Side-chain preferences of a minibinder against a bacterial DUF1877 family protein

The target is a bacterial DUF1877 family protein, modelled with the sequence: MSQETATVRATFPSLEWFQALKEIVNGQEAYRRIGTCDTTMGIKIPDLQKFYVVTFEAFEVAEVREATEDEVEDCDFWLEAPYARWKEMLENIKANGKADLQHTLNTLDLEDPEGFARSHDGLRRDAFYRFNQSLQFFFDASAAIETVFVQ

The starting design is a minibinder of 94 residues: GYKKTYLKKEKEAEKMNKKEIREEIKKTLEEMKKLEEKYPDIFQGEIAKVIEIAEKFAKEIEDLEILKNYFLRIVRYLLGSIYDVEERERRENQ

Predicted structure:
Amino acid sequence: MSQETATVRATFPSLEWFQALKEIVNGQEAYRRIGTCDTTMGIKIPDLQKFYVVTFEAFEVAEVREATEDEVEDCDFWLEAPYARWKEMLENIKANGKADLQHTLNTLDLEDPEGFARSHDGLRRDAFYRFNQSLQFFFDASAAIETVFVQ
Amino acid sequence: GYKKTYLKKEKEAEKMNKKEIREEIKKTLEEMKKLEEKYPDIFQGEIAKVIEIAEKFAKEIEDLEILKNYFLRIVRYLLGSIYDVEERERRENQ
């Protein structure tokens, strides 16, 4: 049950930006209708040395937090790309309301020989693929944020 | 189940050379193509995009272990697509 909507202005990347996503997603019945999502997702932006963990539990984004690189690499999987790639994806989402086919998580992953989604454990890595719709919805929700890019 | 199917493919892939892996990629992409043809409202062109990328990159990968890993990622996309169809059908049958 969402509070009255207000446009959130937040810098990407920041804890505040991921907290805004969490709140938006948890307020949307469309997210719950996708199904359950149970995984830990690391975020790694190596050229800025920024690391976050997002925890999905059942029908909610349960937690977002700043993290260390080691904590990110302990997740079921993490998403890793240079800042410019993240910015390109998020600008596309903002412009279109959701990722177009050139900027989905799946496209970013398949176009990278090492993968956008990475993991130390092949079985835990399957969470990216199994919960893909919930994960794409999470990032697509950024269309509702007035994102300020650090560059 | 999903894990059982994936592990079977992983074990089979361990024994394959590059030509065999590329053939398995083609078969897997054909299965995915059939899913999109049957359920275009679920996939909305995303599978066609996966096929386009995978066909390009599978030809370009020369390292056997990288190619095996790429094949197994494609298997994960197929299984995820099957899961999406099953979830839609489960909800429609409530």

The site is largely helical. It includes a stretch where the target's hydrophobic L110 lies between acidic D109 and E111, a loop containing P113, and a further stretch bearing L123, R125, D126, Y129 and R130. Binder helix 3 lies against T107, L110 and E111, helix 1 meets L123 and D126, and helix 4 spans both stretches. All structures and binding outcomes described here are computational predictions, not experimental measurements.

1. The first variant carries F57K, in binder helix 3, and is predicted to outperform the starting design. Phenylalanine only rests against target E111, whereas lysine keeps that contact and adds a hydrogen bond to the E111 backbone. A flexible, positively charged donor plausibly suits this acidic surface better than a nonpolar ring. This variant becomes the current lead.

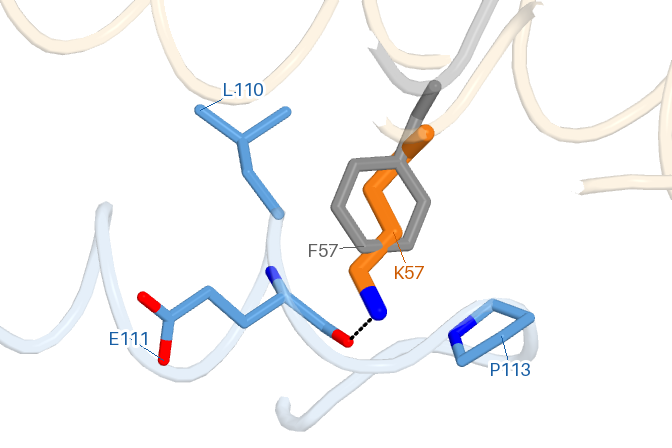
F57K beside target L110, E111 and P113, with the old side chain in gray, the new one in orange and target residues in blue. Dashes in these pictures mark polar contacts in a single prediction; the description keeps to bonds found in a majority of the models.

2. With R73Y, in helix 4, the binder is expected to rank far below the current lead. The arginine forms a salt bridge with target D109 and hydrogen bonds to the backbone of D109, D112 and P113, despite lying near the target's positive R125. The tyrosine variant cannot be placed reliably on the target, probably because a neutral phenol supplies neither the charge nor the spread of donors of a guanidinium group.

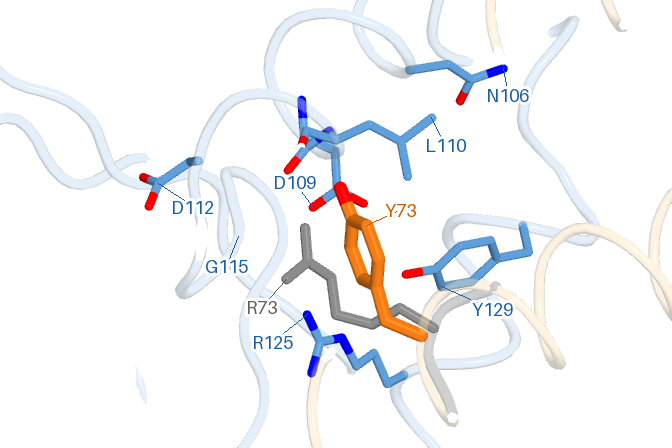
R73Y laid onto the earlier design's pose, near target D109, D112, R125 and Y129.

3. Benchmarked against the current lead, the I53K variant ranks far lower for predicted binding. In helix 3, isoleucine sits against target T107, L110 and E111. Lysine makes a salt bridge with E111 instead, but the binder shifts and its K57 loses hold of that same residue. The two lysines may compete for one partner, so that the new ion pair costs more than it returns.

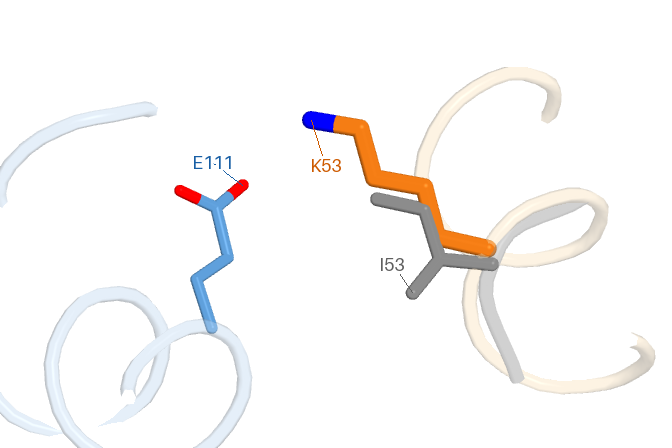
I53K beside target E111, with the old binder laid onto the new pose.

4. Carrying E46D, in helix 3, the binder is predicted to attach about as firmly as the current lead. Glutamate only grazes target L101 and N106, while the shorter aspartate hydrogen bonds to N106. Elsewhere, binder D84 gains contact with target Q133 and binder I66 leaves target P113. These changes may offset one another, and the edit is not kept.

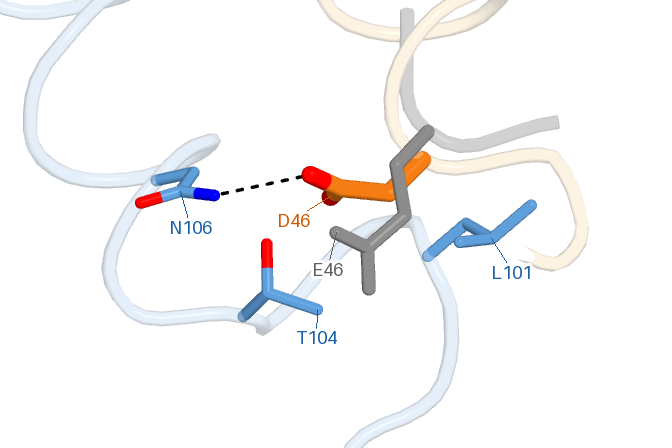
E46D with target L101, T104 and N106.

5. For the K57H variant, the computed strength of binding shrinks relative to the current lead. Histidine merely brushes target L110 and E111, giving up the lysine's packing and its hydrogen bond to the E111 backbone. Both rings tried at this position fare worse than lysine, which suggests that its reach, flexibility or charge matters. K57 stays.

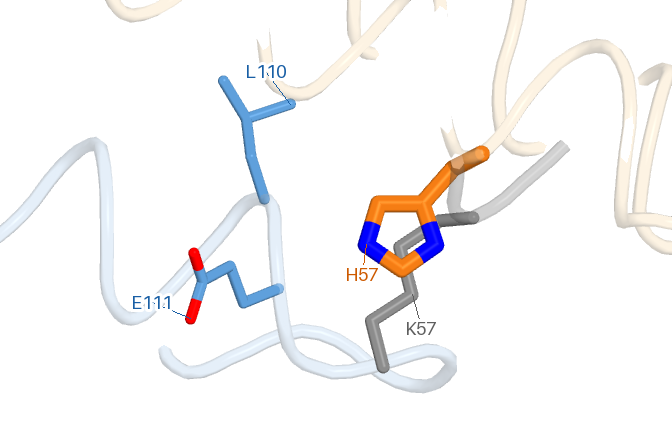
K57H with target L110 and E111.

6. Following R76K, in helix 4, the modelled complex is about as stable as that of the current lead. Lysine reproduces the arginine's salt bridge with target D126, its hydrogen bond to the G122 backbone and its packing against Y129. The close approach to the target's like-charged R125 disappears without evident benefit. The two long cations seem interchangeable here, and the edit is set aside.

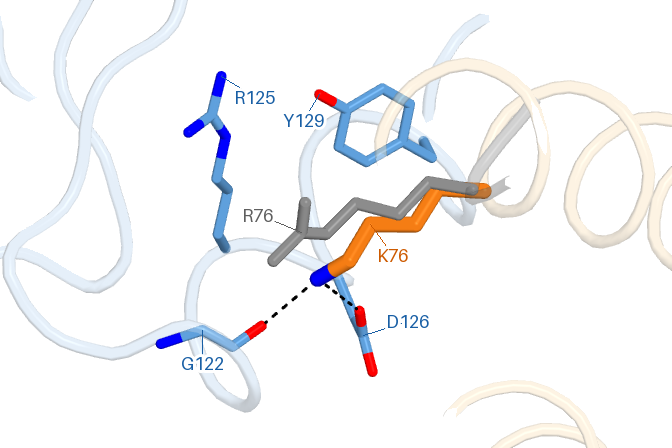
R76K with target G122, R125, D126 and Y129.

7. If R73I is made, the current lead remains by far the better predicted binder. Isoleucine has only glancing contact with target D109, L110, P113, R125 and Y129, and the arginine's salt bridge and backbone hydrogen bonds are gone. Taken with the tyrosine result, this suggests that hydrophobic bulk cannot replace polar bonding in a niche lined by a carboxylate and backbone carbonyls.

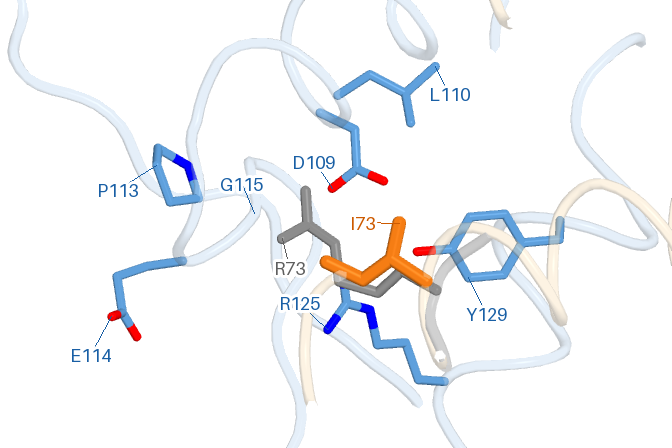
R73I among target D109, L110, P113, R125 and Y129.

8. With I74H, in helix 4, the binder is predicted to rank far below the current lead. Isoleucine scarcely reaches target L110, while histidine packs against it, so the contacts alone do not explain the loss. One possibility is that a polar ring is poorly accommodated in a hydrophobic setting, whether beside that leucine or within the binder itself.

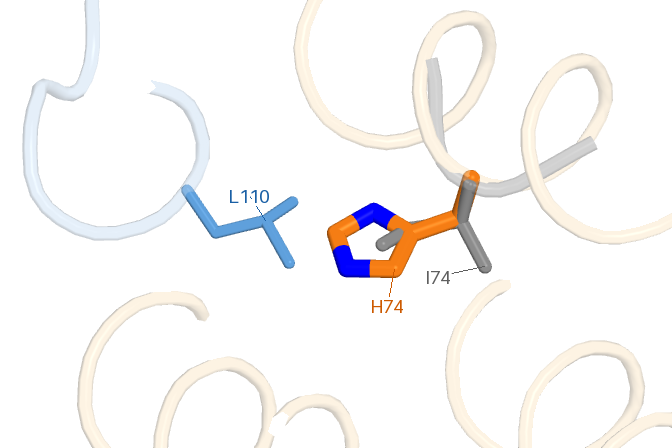
I74H beside target L110.

9. Set against the current lead, the R76S variant ranks higher for predicted binding. Serine still touches target Y129, but gives up the arginine's bonds to D126 and G122 and puts no charge near R125. Meanwhile binder Y6, in helix 1, settles against target G122 and L123 and hydrogen bonds to R125. Since lysine also avoids R125 yet brings no gain, the benefit may come from a small, neutral side chain making room for helix 1. The current lead now carries F57K and R76S.

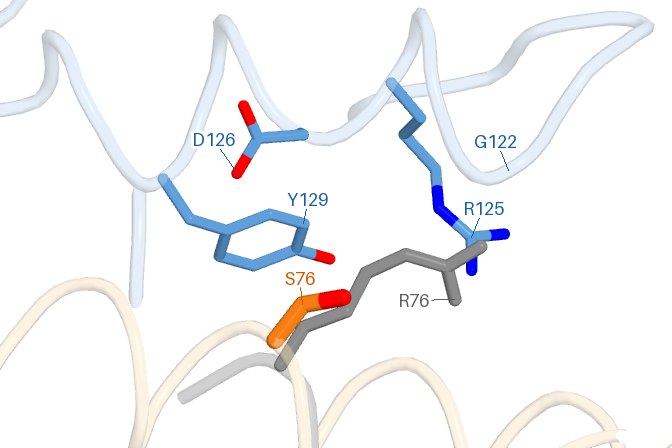
R76S with target G122, R125, D126 and Y129.

10. Carrying Y2W, in helix 1, the binder is expected to hold the target about as firmly as the current lead does. Tyrosine touches and hydrogen bonds to target D126, whereas tryptophan loses that bond and spreads across L123, D126 and R130. Broader packing appears to compensate for the polar contact without surpassing it, and Y2 is retained.

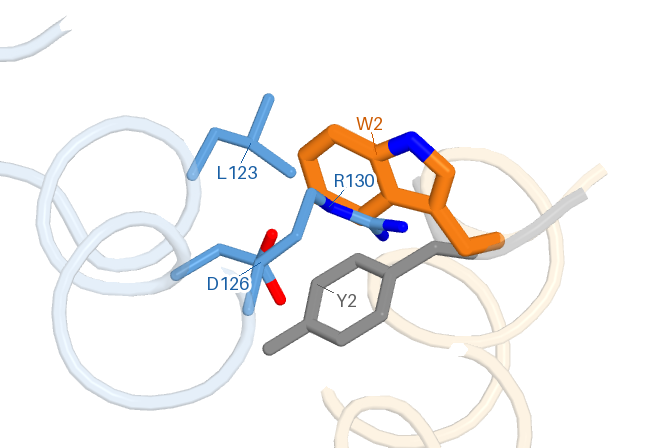
Y2W with target L123, D126 and R130.

11. For the K49R variant, predicted binding strength persists at about the level of the current lead. This helix 3 residue exchanges contact with target Q102 for a salt bridge with E111. That glutamate is already engaged by binder K57, so another cation may have little to add. The edit is not carried forward.

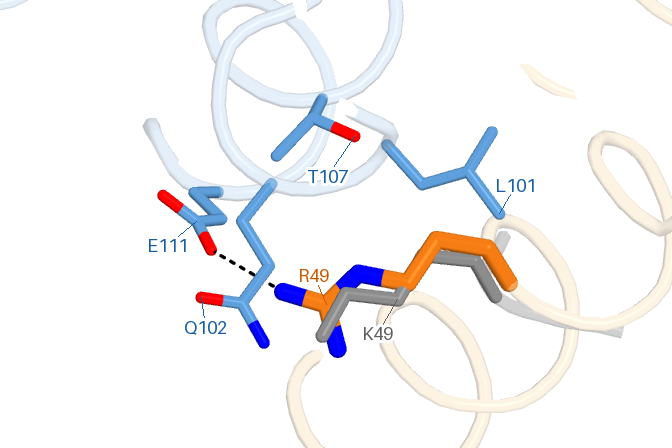
K49R with target L101, Q102, T107 and E111.

12. Following V50I, in helix 3, the complex is computed to be about as stable as that of the current lead. Valine and isoleucine both lie against target L110. Binder Y77 regains contact with target D109 and L110, while binder R91 loses its hydrogen bond to the backbone of target I34. Valine seems large enough for this hydrophobic contact and remains in place.

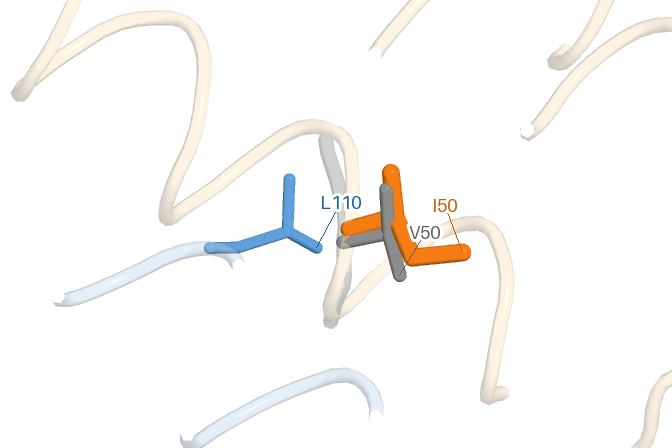
V50I beside target L110.

13. If Y77D is introduced in helix 4, the current lead is expected to be much the better binder. Tyrosine lies against target N106 and Y129 and hydrogen bonds to N106, but the aspartate variant yields no dependable binding arrangement. The edit removes an aromatic surface and would bring a negative charge near target D109, and either could account for the loss.

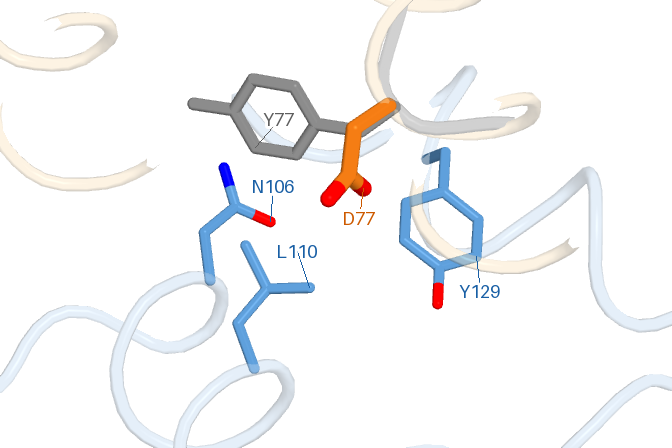
Y77D laid onto the earlier design's pose, near target N106, L110 and Y129.

14. With I53N, the binder is predicted to rank alongside the current lead. Asparagine only skims target T107 and E111, where isoleucine packs against both and against L110. Binder K57 loses contact with E111, but binder E46 gains contacts with target T104 and N106, perhaps in compensation. The large penalty for I53K therefore seems to reflect lysine's charge or length more than the loss of hydrophobic packing or of the K57 contact. I53 is kept.

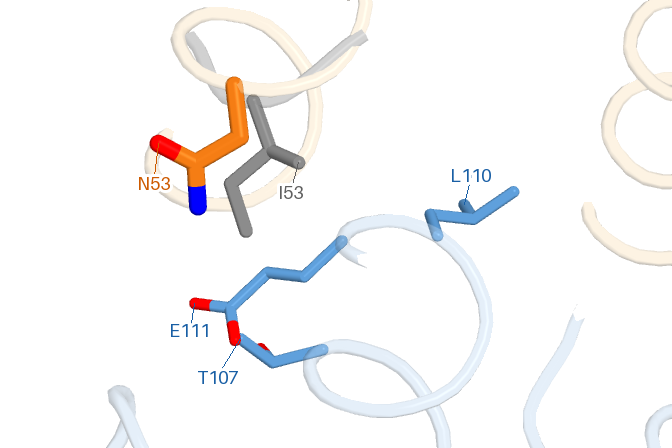
I53N with target T107, L110 and E111.

15. Benchmarked against the current lead, R73Y, now made alongside S76, again ranks far lower for predicted binding. The arginine still pairs with target D109 and bonds to the backbone of D109, D112 and P113, and with tyrosine the binder's placement is once more uncertain. The preference for arginine thus holds whether binder position 76 is arginine or serine.

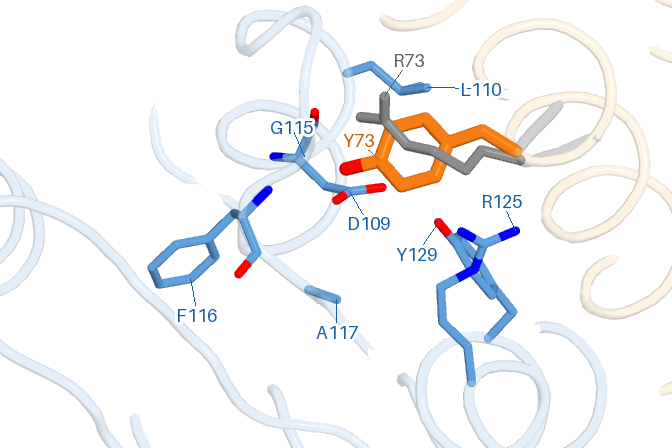
R73Y laid onto the earlier design's pose, near target D109, G115, A117, R125 and Y129.

16. Carrying Y77H, the binder is predicted to attach more firmly than the current lead. Histidine keeps the tyrosine's packing against target N106 and Y129, adds D109 and L110, and hydrogen bonds to D109 instead of N106. Binder Y2 also gains contacts with target G122, L123 and Y129. A compact ring with a donor may fit beside D109 particularly well, although tyrosine makes similar contacts in the Y2W and V50I variants without a gain, so the explanation is incomplete. This variant becomes the current lead.

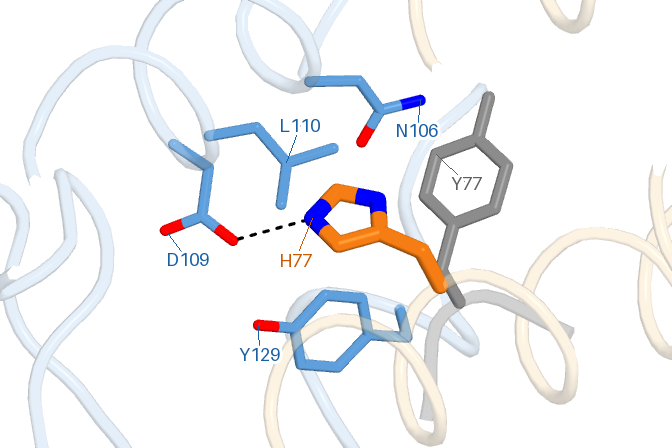
Y77H with target N106, D109, L110 and Y129.

17. For the I66Y variant, modelled binding strength stays close to that of the current lead. In helix 4, isoleucine makes marginal contact with target P113, whereas tyrosine reaches E114 with a hydrogen bond. Binder K57 loses its contact with P113 at the same time, which may cancel any benefit. The edit is not adopted.

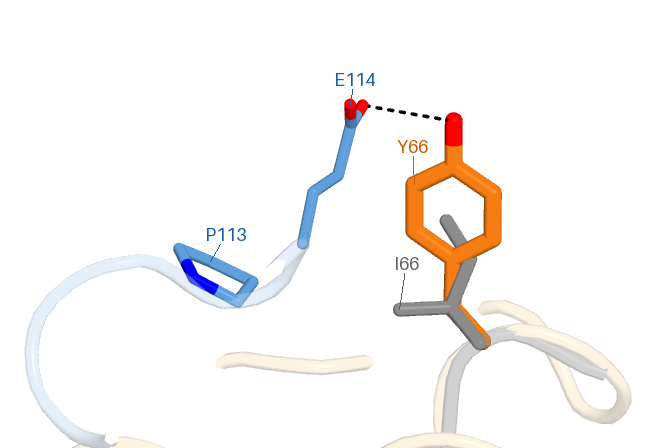
I66Y with target P113 and E114.

The best design overall is variant 16, which combines F57K, R76S and Y77H. It ranks far above the starting design for predicted binding, and its interface is modelled with confidence. Its sequence is: GYKKTYLKKEKEAEKMNKKEIREEIKKTLEEMKKLEEKYPDIFQGEIAKVIEIAEKKAKEIEDLEILKNYFLRIVSHLLGSIYDVEERERRENQ

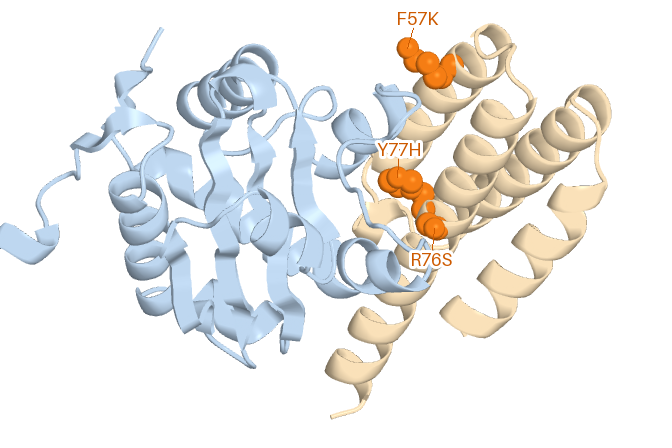
The whole final complex, with the target in pale blue, the binder in pale orange and the side chains changed by F57K, R76S and Y77H as orange spheres.

The predictions favor a binder that offers hydrogen-bond donors to the target's acidic stretch while covering L110 and Y129. Binder positions 73 and 77 appear to carry much of this interface. Position 73 favors arginine, which in the final model retains its salt bridge with target D109 and now bonds to Y129 and the backbone of E114 and A117. Position 77 favors a ring able to donate a hydrogen bond, with histidine ahead of tyrosine. Position 57 favors a flexible lysine beside target E111, and position 76 favors a small, neutral serine over either long cation.

Around this centre, binder V50, I53 and Y70 cover target L110, helix 1 covers L123, and binder Y83 and D84 bond to the target's stretch from D126 to Q133, although several of these residues are never varied. The edits tried at binder positions 2, 46, 49, 50 and 66, and asparagine at 53, make little predicted difference. The predictions weigh heavily against tyrosine or isoleucine at 73, aspartate at 77, histidine in place of isoleucine at 74 and lysine at 53, and less heavily against phenylalanine or histidine at 57. They do not reward an added salt bridge or hydrogen bond for its own sake, since its value seems to depend on what the neighbouring residues gain or give up.